The target is an Hpt domain-containing protein from Thermodesulfobacteriota.

Target sequence: MDDTSALPLERPDIILDLDRLKKNCNNKLDIVVELLNHLQQKSGPKWIAAIEQGINSNNSEEVREVCHGMKGASATIFAWRISNLALEFEYLARDSAIQELSSRMPELTKLFNELSEWVKHQPELT

Starting nanobody binder, numbered sequentially along the chain: QVQLVESGGGLVQAGGSLRLSCAASGSSIYYHMNGWYRQAPGKQRELVAAIIFDGFNVYADSVKGRFTLSRDNAKNTVYLQMNSLKPEDTAVYYCNVISGKEYWGQGTQVTVSS

A model of the two together, with the target as the first chain:
């Protein structure tokens, strides 16, 4: 069992907690890379498209549900900035703030690009 | 808080199958990463398999092709189907849920006899 005497910060303002992701993957870097690639190449585009579809159809509950999932999924691999933005978007969708969501979508795209660039600069992942 | 209970462990002959269950209560696991880990005597706990939000699975090389992870969101339960079991699969198997915090079950013993 893990030692819980020094619990980590909840929702830190960092792009990715690579050390925790590595620990949870038994320091198997191929699995870490597989998870990060899936997030960037599959999940991210899928989430963005789903949010855009919900915005275009004026369906704030659909957007909220996607953002709720993105929040949880990103947190589980410790991609904290994406998870924190997903939480903000979830609240906006809950409040039916579709125009604000639409105007802020570039922030989400930027975070995925930032993650991609951050990962490229990690020597153990390249 | 989330509570996790593993079940389905036991003694099985090599080549046999077991299905482990990890039932969660206190929170939905639908949008979270769910993993199975195992710890053999004298070894560090290692990741066996994990499933994430859109059904993407990762597996340790040692279990690929033999183990299958699945999730039943209505029952709030994650399953690990273990086929073609080998003596080296003998371990205590733990499930976890990561949702900001890490939640762990008590473990279930799997023993594979030769």
């Amino acid at each position: 069992m893990d030692d819980t005497s020094a619990l980590p910060l909840e929702r830190p303002d960092i792009i990715l907690d690579l050390d925790r992701l590595k620990k949870n993957c038994n320091n198997k870097l191929d699995i870490v890379v597989e998870l990060l690639n899936h997030l960037q190449q599959k999940s991210g585009p899928k989430w963005i498209a789903a949010i855009e579809q919900g915005i275009n159809s004026n369906n704030s509950e659909e957007v909220r549900e996607v953002c709720h999932g993105m929040k949880g999924a990103s947190a589980t691999i410790f991609a904290w900035r994406i998870s924190n933005l997903a939480l903000e978007f979830e609240y906006l969708a809950r409040d039916s703030a579709i125009q604000e969501l639409s105007s802020r979508m570039p922030e989400l795209t930027k975070l995925f690009n930032e993650l991609s660039e951050w990962v490229k600069h990690q020597p153990e992942l390249t | 808080q989330v509570q996790l209970v593993e079940s389905g462990g036991g003694l099985v002959q090599a080549g046999g199958s077991l299905r482990l269950s990890c039932a969660a209560s206190g929170s939905s696991i639908y949008y979270h990463m769910n993993g199975w880990y195992r710890q053999a005597p004298g070894k560090q706990r290692e990741l066996v398999a994990a499933i994430i939000f859109d059904g993407f699975n990762v597996y340790a090389d040692s279990v690929k092709g033999r183990f299958t992870l699945s999730r039943d969101n209505a029952k709030n339960t994650v399953y690990l189907q273990m086929n073609s079991l080998k003596p080296e699969d003998t371990a205590v198997y733990y499930c976890n849920v990561i949702s900001g915090k890490e939640y762990w079950g008590q473990g279930t013993q799997v023993t594979v006899s030769s």

Every structure and effect on binding described here comes from computation, not experiment.

## Trial 1

Is the predicted effect of F56Q+I98L on affinity enhancing, neutral or detrimental?

Detrimental, so the starting design remains the baseline. The binder's Phe56 in CDR2 rests against the target's Glu34 and His38, and its Ile98 in CDR3 against the target's Thr76 and Phe78. The variant cannot be placed reliably, so its contacts are unknown and neither mutation can be singled out.

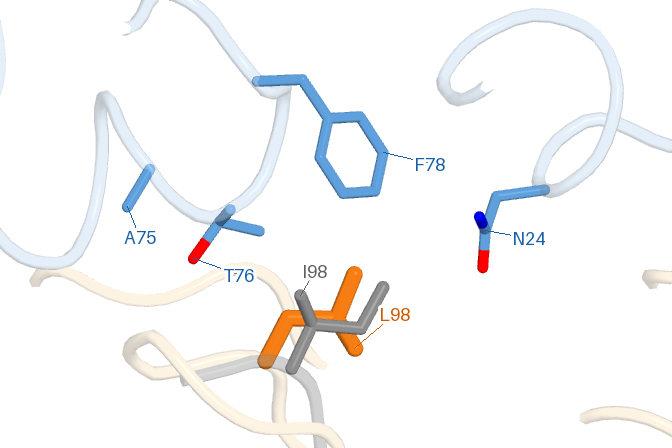
I98L near the target's Asn24, Ala75, Thr76 and Phe78, with the old side chain gray, the new one orange and target residues blue. Only one of the repeated predictions is pictured each time, with dashes for its possible hydrogen bonds; some don't hold up in repeat predictions, and the text doesn't count them.

## Trial 2

Is the binder predicted to bind better with I52V?

No, about the same, and the baseline stays. Ile52 in CDR2 only grazes the target's Leu35 and His38, and the shorter valine still brushes Leu35. The missing carbon apparently contributes little here.

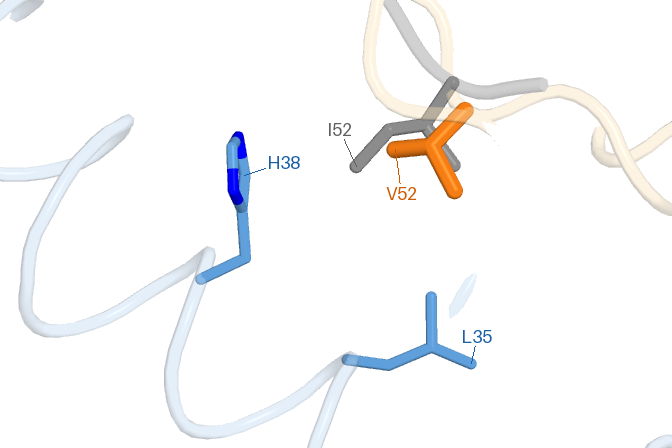
I52V beside the target's Leu35 and His38.

## Trial 3

In the model, does F53H+G100E tighten or loosen the complex?

It tightens the complex, and both mutations carry forward. In CDR2, histidine supplies a more polar ring that meets the target's Trp47 and Ala73, as phenylalanine does. In CDR3, position 100 trades glancing contacts with the target's Arg20, Ala75 and Trp80 for one with Arg11. These contacts do not explain the gain or assign it to either mutation.

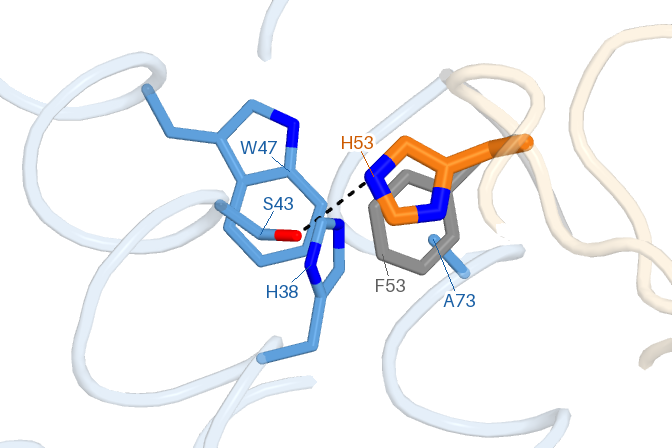
F53H with the target's His38, Ser43, Trp47 and Ala73.

## Trial 4

How would you classify the predicted effect of K101G on affinity?

Neutral, leaving the baseline unchanged. Lys101 in CDR3 has no lasting contact with the target, and glycine merely skims the target's Leu7, Pro8 and Leu9. Removing an unengaged side chain seems to cost little.

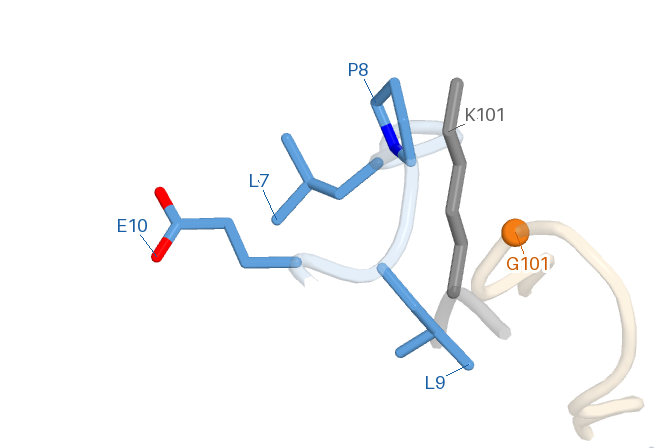
K101G near the target's Leu7, Pro8, Leu9 and Glu10.

## Trial 5

Does H53T improve predicted binding?

No, it worsens it, and histidine stays. The binder's His53 lies against the target's Trp47 and Ala73, whereas the threonine variant has no dependable pose. Since phenylalanine also makes those contacts, a flat ring probably suits this surface better than a short, branched side chain.

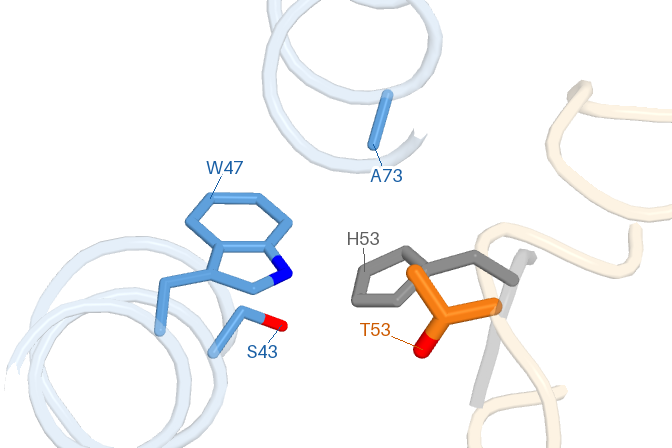
H53T with the target's Ser43, Trp47 and Ala73.

## Trial 6

Does K101L+E102G tighten or loosen the modelled complex?

It tightens it, and this pair joins the baseline. Unlike lysine, Leu101 settles against the target's Asn24, while Gly102 gives up glutamate's salt bridge to the target's Arg20.

The binder's Ile98 leaves the target's Thr76 and gains a backbone hydrogen bond with Asn24. Its Met33 and Ala60 also reach the target's Leu35 and Lys28, respectively. Together, these changes appear to outweigh the lost salt bridge.

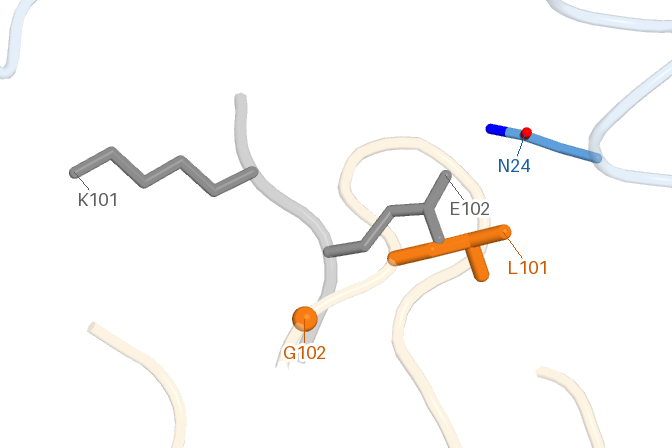
K101L+E102G near the target's Asn24, with the old binder laid onto the new pose.

## Trial 7

Is H32D+E100L predicted to enhance affinity, reduce it or leave it alone?

It reduces it sharply, and the baseline holds. His32 in CDR1 only brushes the target's Thr76, and Glu100 has no persistent partner. The variant yields no trustworthy pose, and such sparse starting contacts do not explain the drop.

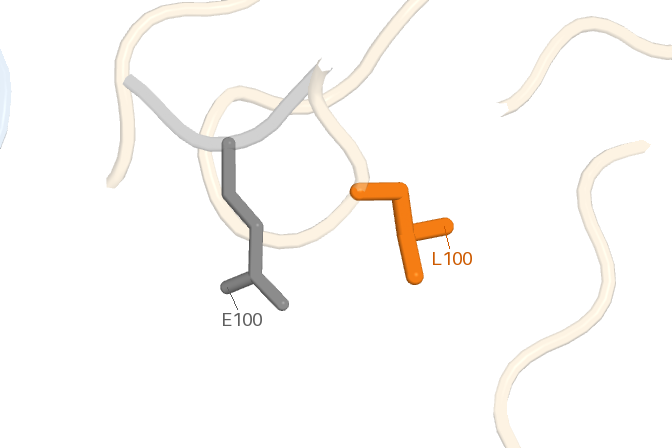
E100L, with the variant laid onto the earlier design's pose and no target residue close enough to draw.

## Trial 8

Should the binder bind better with Y59V+S99V, according to the model?

No, far worse, so neither is kept. Tyr59 in CDR2 grazes the target's Ile31, and Ser99 in CDR3 nestles against the target's Thr76 and Phe78. Neither valine holds a contact. The binder also loses the Glu46 salt bridge and Ala60 contact with the target's Lys28, plus Leu101's contact with Asn24. Either mutation could be unsettling the wider fit.

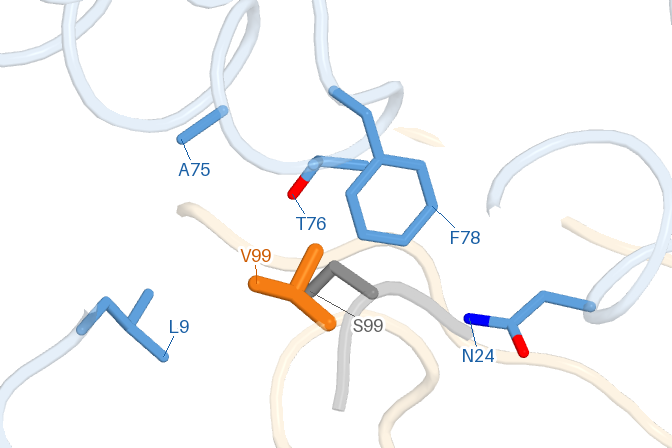
S99V with the target's Leu9, Asn24, Ala75, Thr76 and Phe78.

## Trial 9

Is the computed complex tighter or looser with Y31E+L101F?

Much looser, and the baseline stands. In CDR1, Tyr31 covers the target's His68 and Gly69. Glutamate loses Gly69 but forms hydrogen bonds with His68 and, through backbone, the target's Thr76. Phe101 meets the target's Asn24 as leucine does.

The binder's Phe56 gains contact with the target's Glu34, but framework residues Arg45 and Leu47 lose backbone hydrogen bonds with Asn26, and Ala60 leaves Lys28. These framework losses may outweigh the new contacts.

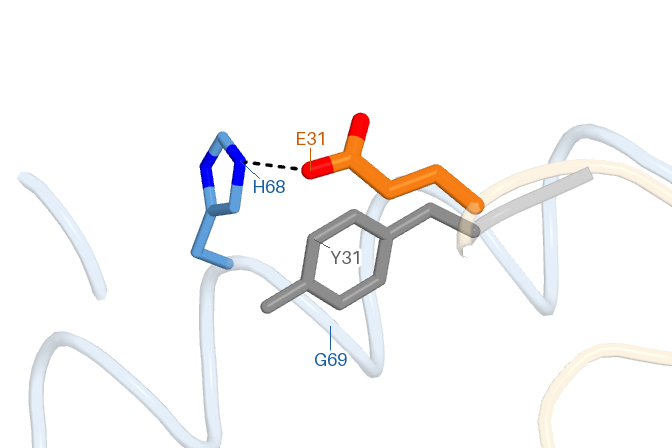
Y31E beside the target's His68 and Gly69.

## Trial 10

Is L101G enhancing, neutral or detrimental for predicted affinity?

Strongly detrimental, so leucine stays. Glycine gives up the contact with the target's Asn24 and only skims its Leu9 and Arg20. The binder's Ala60 also leaves the target's Lys28, although Asp54 gains a hydrogen bond to Ser43. Glycine is harmless in place of the idle lysine in trial 4, so the loss here suggests that leucine's packing matters.

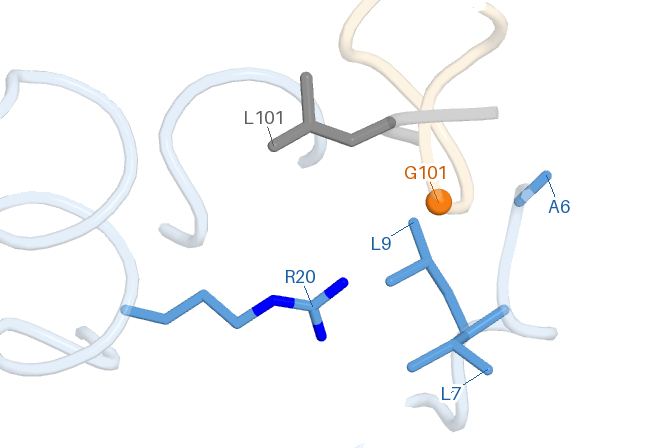
L101G near the target's Ala6, Leu7, Leu9 and Arg20, with the old binder laid onto the new pose.

## Trial 11

Is binding expected to improve with I52V+V58A?

Yes, and both CDR2 mutations enter the baseline. Val52 eases away from the target's His38, while Ala58 keeps the target's Glu34 and Leu35 but releases Ile31.

The binder's Tyr37 and Phe56 gain contacts with the target's Asn26 and Glu34, respectively, and Asp61 gains a backbone hydrogen bond with Asp30. The binder's Tyr31 leaves His68 and Gly69, and Leu47 loses its bond with Asn26. Smaller side chains may let the binder reseat against this helix. Trial 2 points toward V58A as the cause, though on a different baseline.

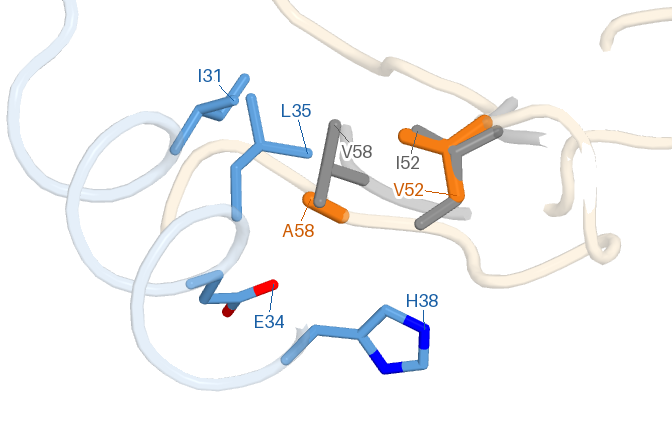
I52V+V58A with the target's Ile31, Glu34, Leu35 and His38.

## Trial 12

In the model, does V52T tighten or loosen the complex?

It tightens it, and threonine carries forward. Similar in shape to valine but bearing a hydroxyl, Thr52 just brushes the target's Leu35. The binder's Asp54 gains a hydrogen bond to the target's Ser43, while Met33 loses Ile77. The benefit may be indirect, since position 52 gains no contact itself.

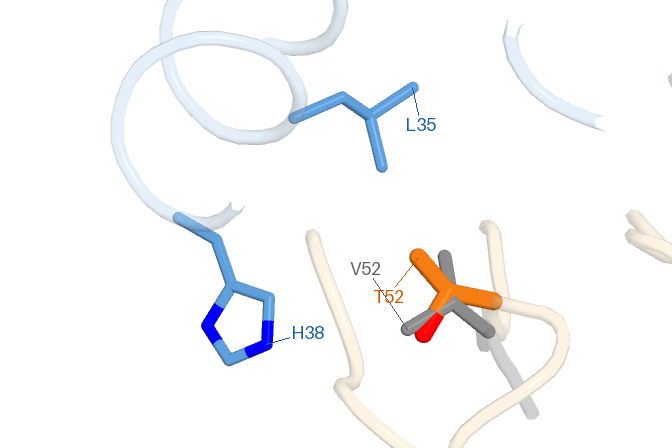
V52T beside the target's Leu35 and His38.

## Trial 13

How would you classify the computed effect of S99R on affinity?

Strongly detrimental, so serine remains. The binder's Ser99 sits against the target's Thr76. Arginine adds Ala75, Phe78 and a backbone hydrogen bond with Asn24, and the binder's Met33 regains Ile77. The extra contacts do not explain the loss, but a long, charged side chain may be costly to bury on this largely nonpolar patch.

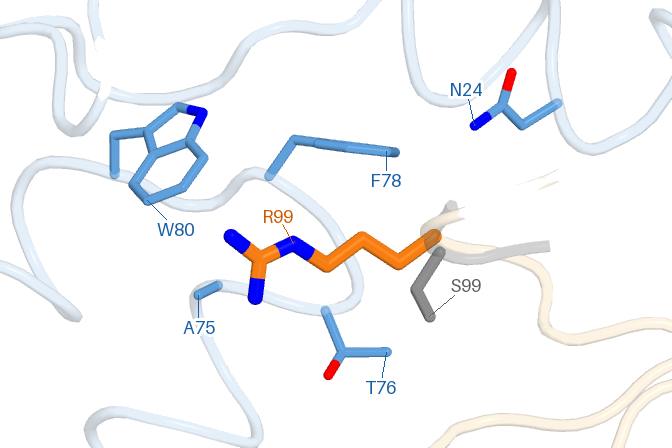
S99R among the target's Asn24, Ala75, Thr76, Phe78 and Trp80.

## Trial 14

Is the binder predicted to bind better with M33E+F56Y?

No, about the same, and the baseline is retained. In CDR1, position 33 moves from the target's Leu35 to Ala73, Thr76 and Ile77. Tyr56 adds a hydrogen bond to the target's Glu34 but loses Leu35.

The binder's Tyr31 regains the target's His68 and Gly69 and a backbone bond with Ala73. Meanwhile, its Tyr37, Asp61 and Lys64 lose their links to Asn26, Asp30 and Glu34, respectively. Gains and losses seem to cancel.

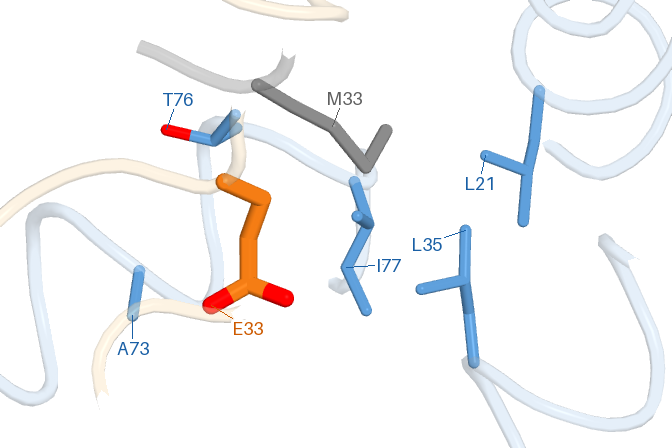
M33E with the target's Leu21, Leu35, Ala73, Thr76 and Ile77.

## Trial 15

Does T52V+S99R tighten or loosen the modelled complex?

It loosens it greatly, and neither is adopted. Val52 grazes the target's Leu35 much as threonine does. Arg99 trades the target's Thr76 for Phe78 and approaches the like-charged Arg20. Each mutation is unfavorable on its own, as trials 12 and 13 show, and repulsion may add to the cost.

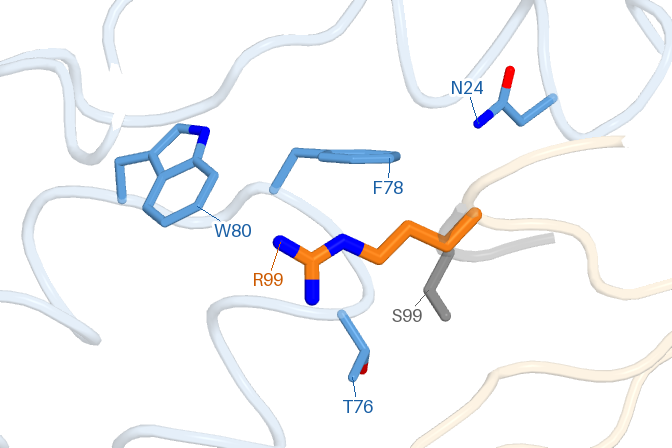
S99R near the target's Asn24, Thr76, Phe78 and Trp80.

## Trial 16

Is M33A+S99R predicted to be enhancing, neutral or detrimental?

Strongly detrimental, so the baseline stays. Ala33 exchanges the target's Leu35 for a backbone hydrogen bond with Thr76. Arg99 spreads across the target's Leu7, Ala75, Thr76 and Phe78, making backbone hydrogen bonds with Asn24 and Thr76. The binder's Arg45 loses its bond with the target's Asn26, and Ile98 its packing against Asn24. Shrinking residue 33 evidently does not rescue arginine.

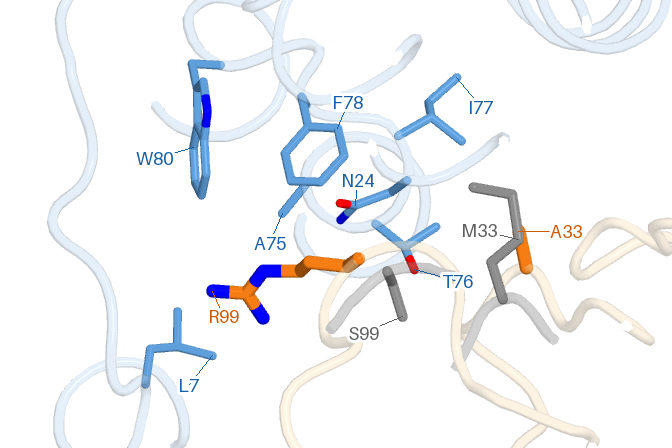
M33A+S99R with the target's Leu7, Asn24, Ala75, Thr76, Ile77, Phe78 and Trp80.

## What the predictions favor

The best design comes from trial 12. It carries I52T+F53H+V58A+G100E+K101L+E102G and is predicted to bind far better than the start, with a confidently modelled interface.

Final sequence: QVQLVESGGGLVQAGGSLRLSCAASGSSIYYHMNGWYRQAPGKQRELVAAITHDGFNAYADSVKGRFTLSRDNAKNTVYLQMNSLKPEDTAVYYCNVISELGYWGQGTQVTVSS

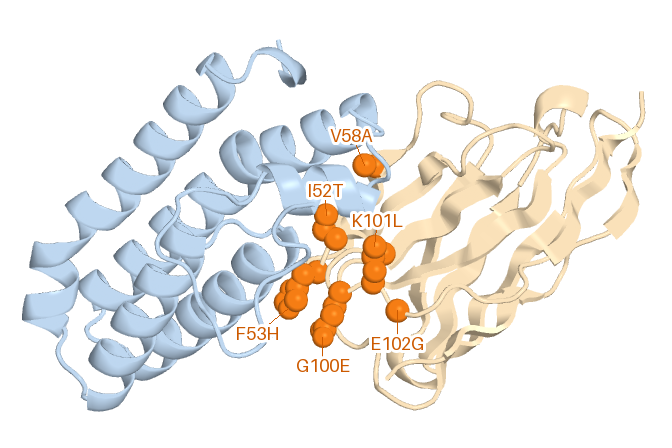
The final complex, with the target pale blue, the binder pale orange and side chains that differ from the start as orange spheres.

Around the target's Asn24, the predictions favor aliphatic packing from the binder's Ile98 and Leu101. The framework grips the neighboring stretch, with Tyr37 and Arg45 hydrogen bonding to the target's Asn24 and Asn26, Leu47 against Cys25 and Ile31, and Glu46 paired with Lys28.

Along the target's Glu34, Leu35 and His38, the favored arrangement is an aromatic binder residue at 56, a small one at 58 and threonine at 52. The binder's Lys64 pairs with the target's Glu34, and Asp54 bonds to Ser43. Near the target's Thr76, the model prefers a ring at binder position 53 and the small, polar Ser99.

The clearest things to avoid in the binder are arginine at 99, threonine at 53 and glycine in place of Leu101. Extra contacts alone do not ensure better predicted binding.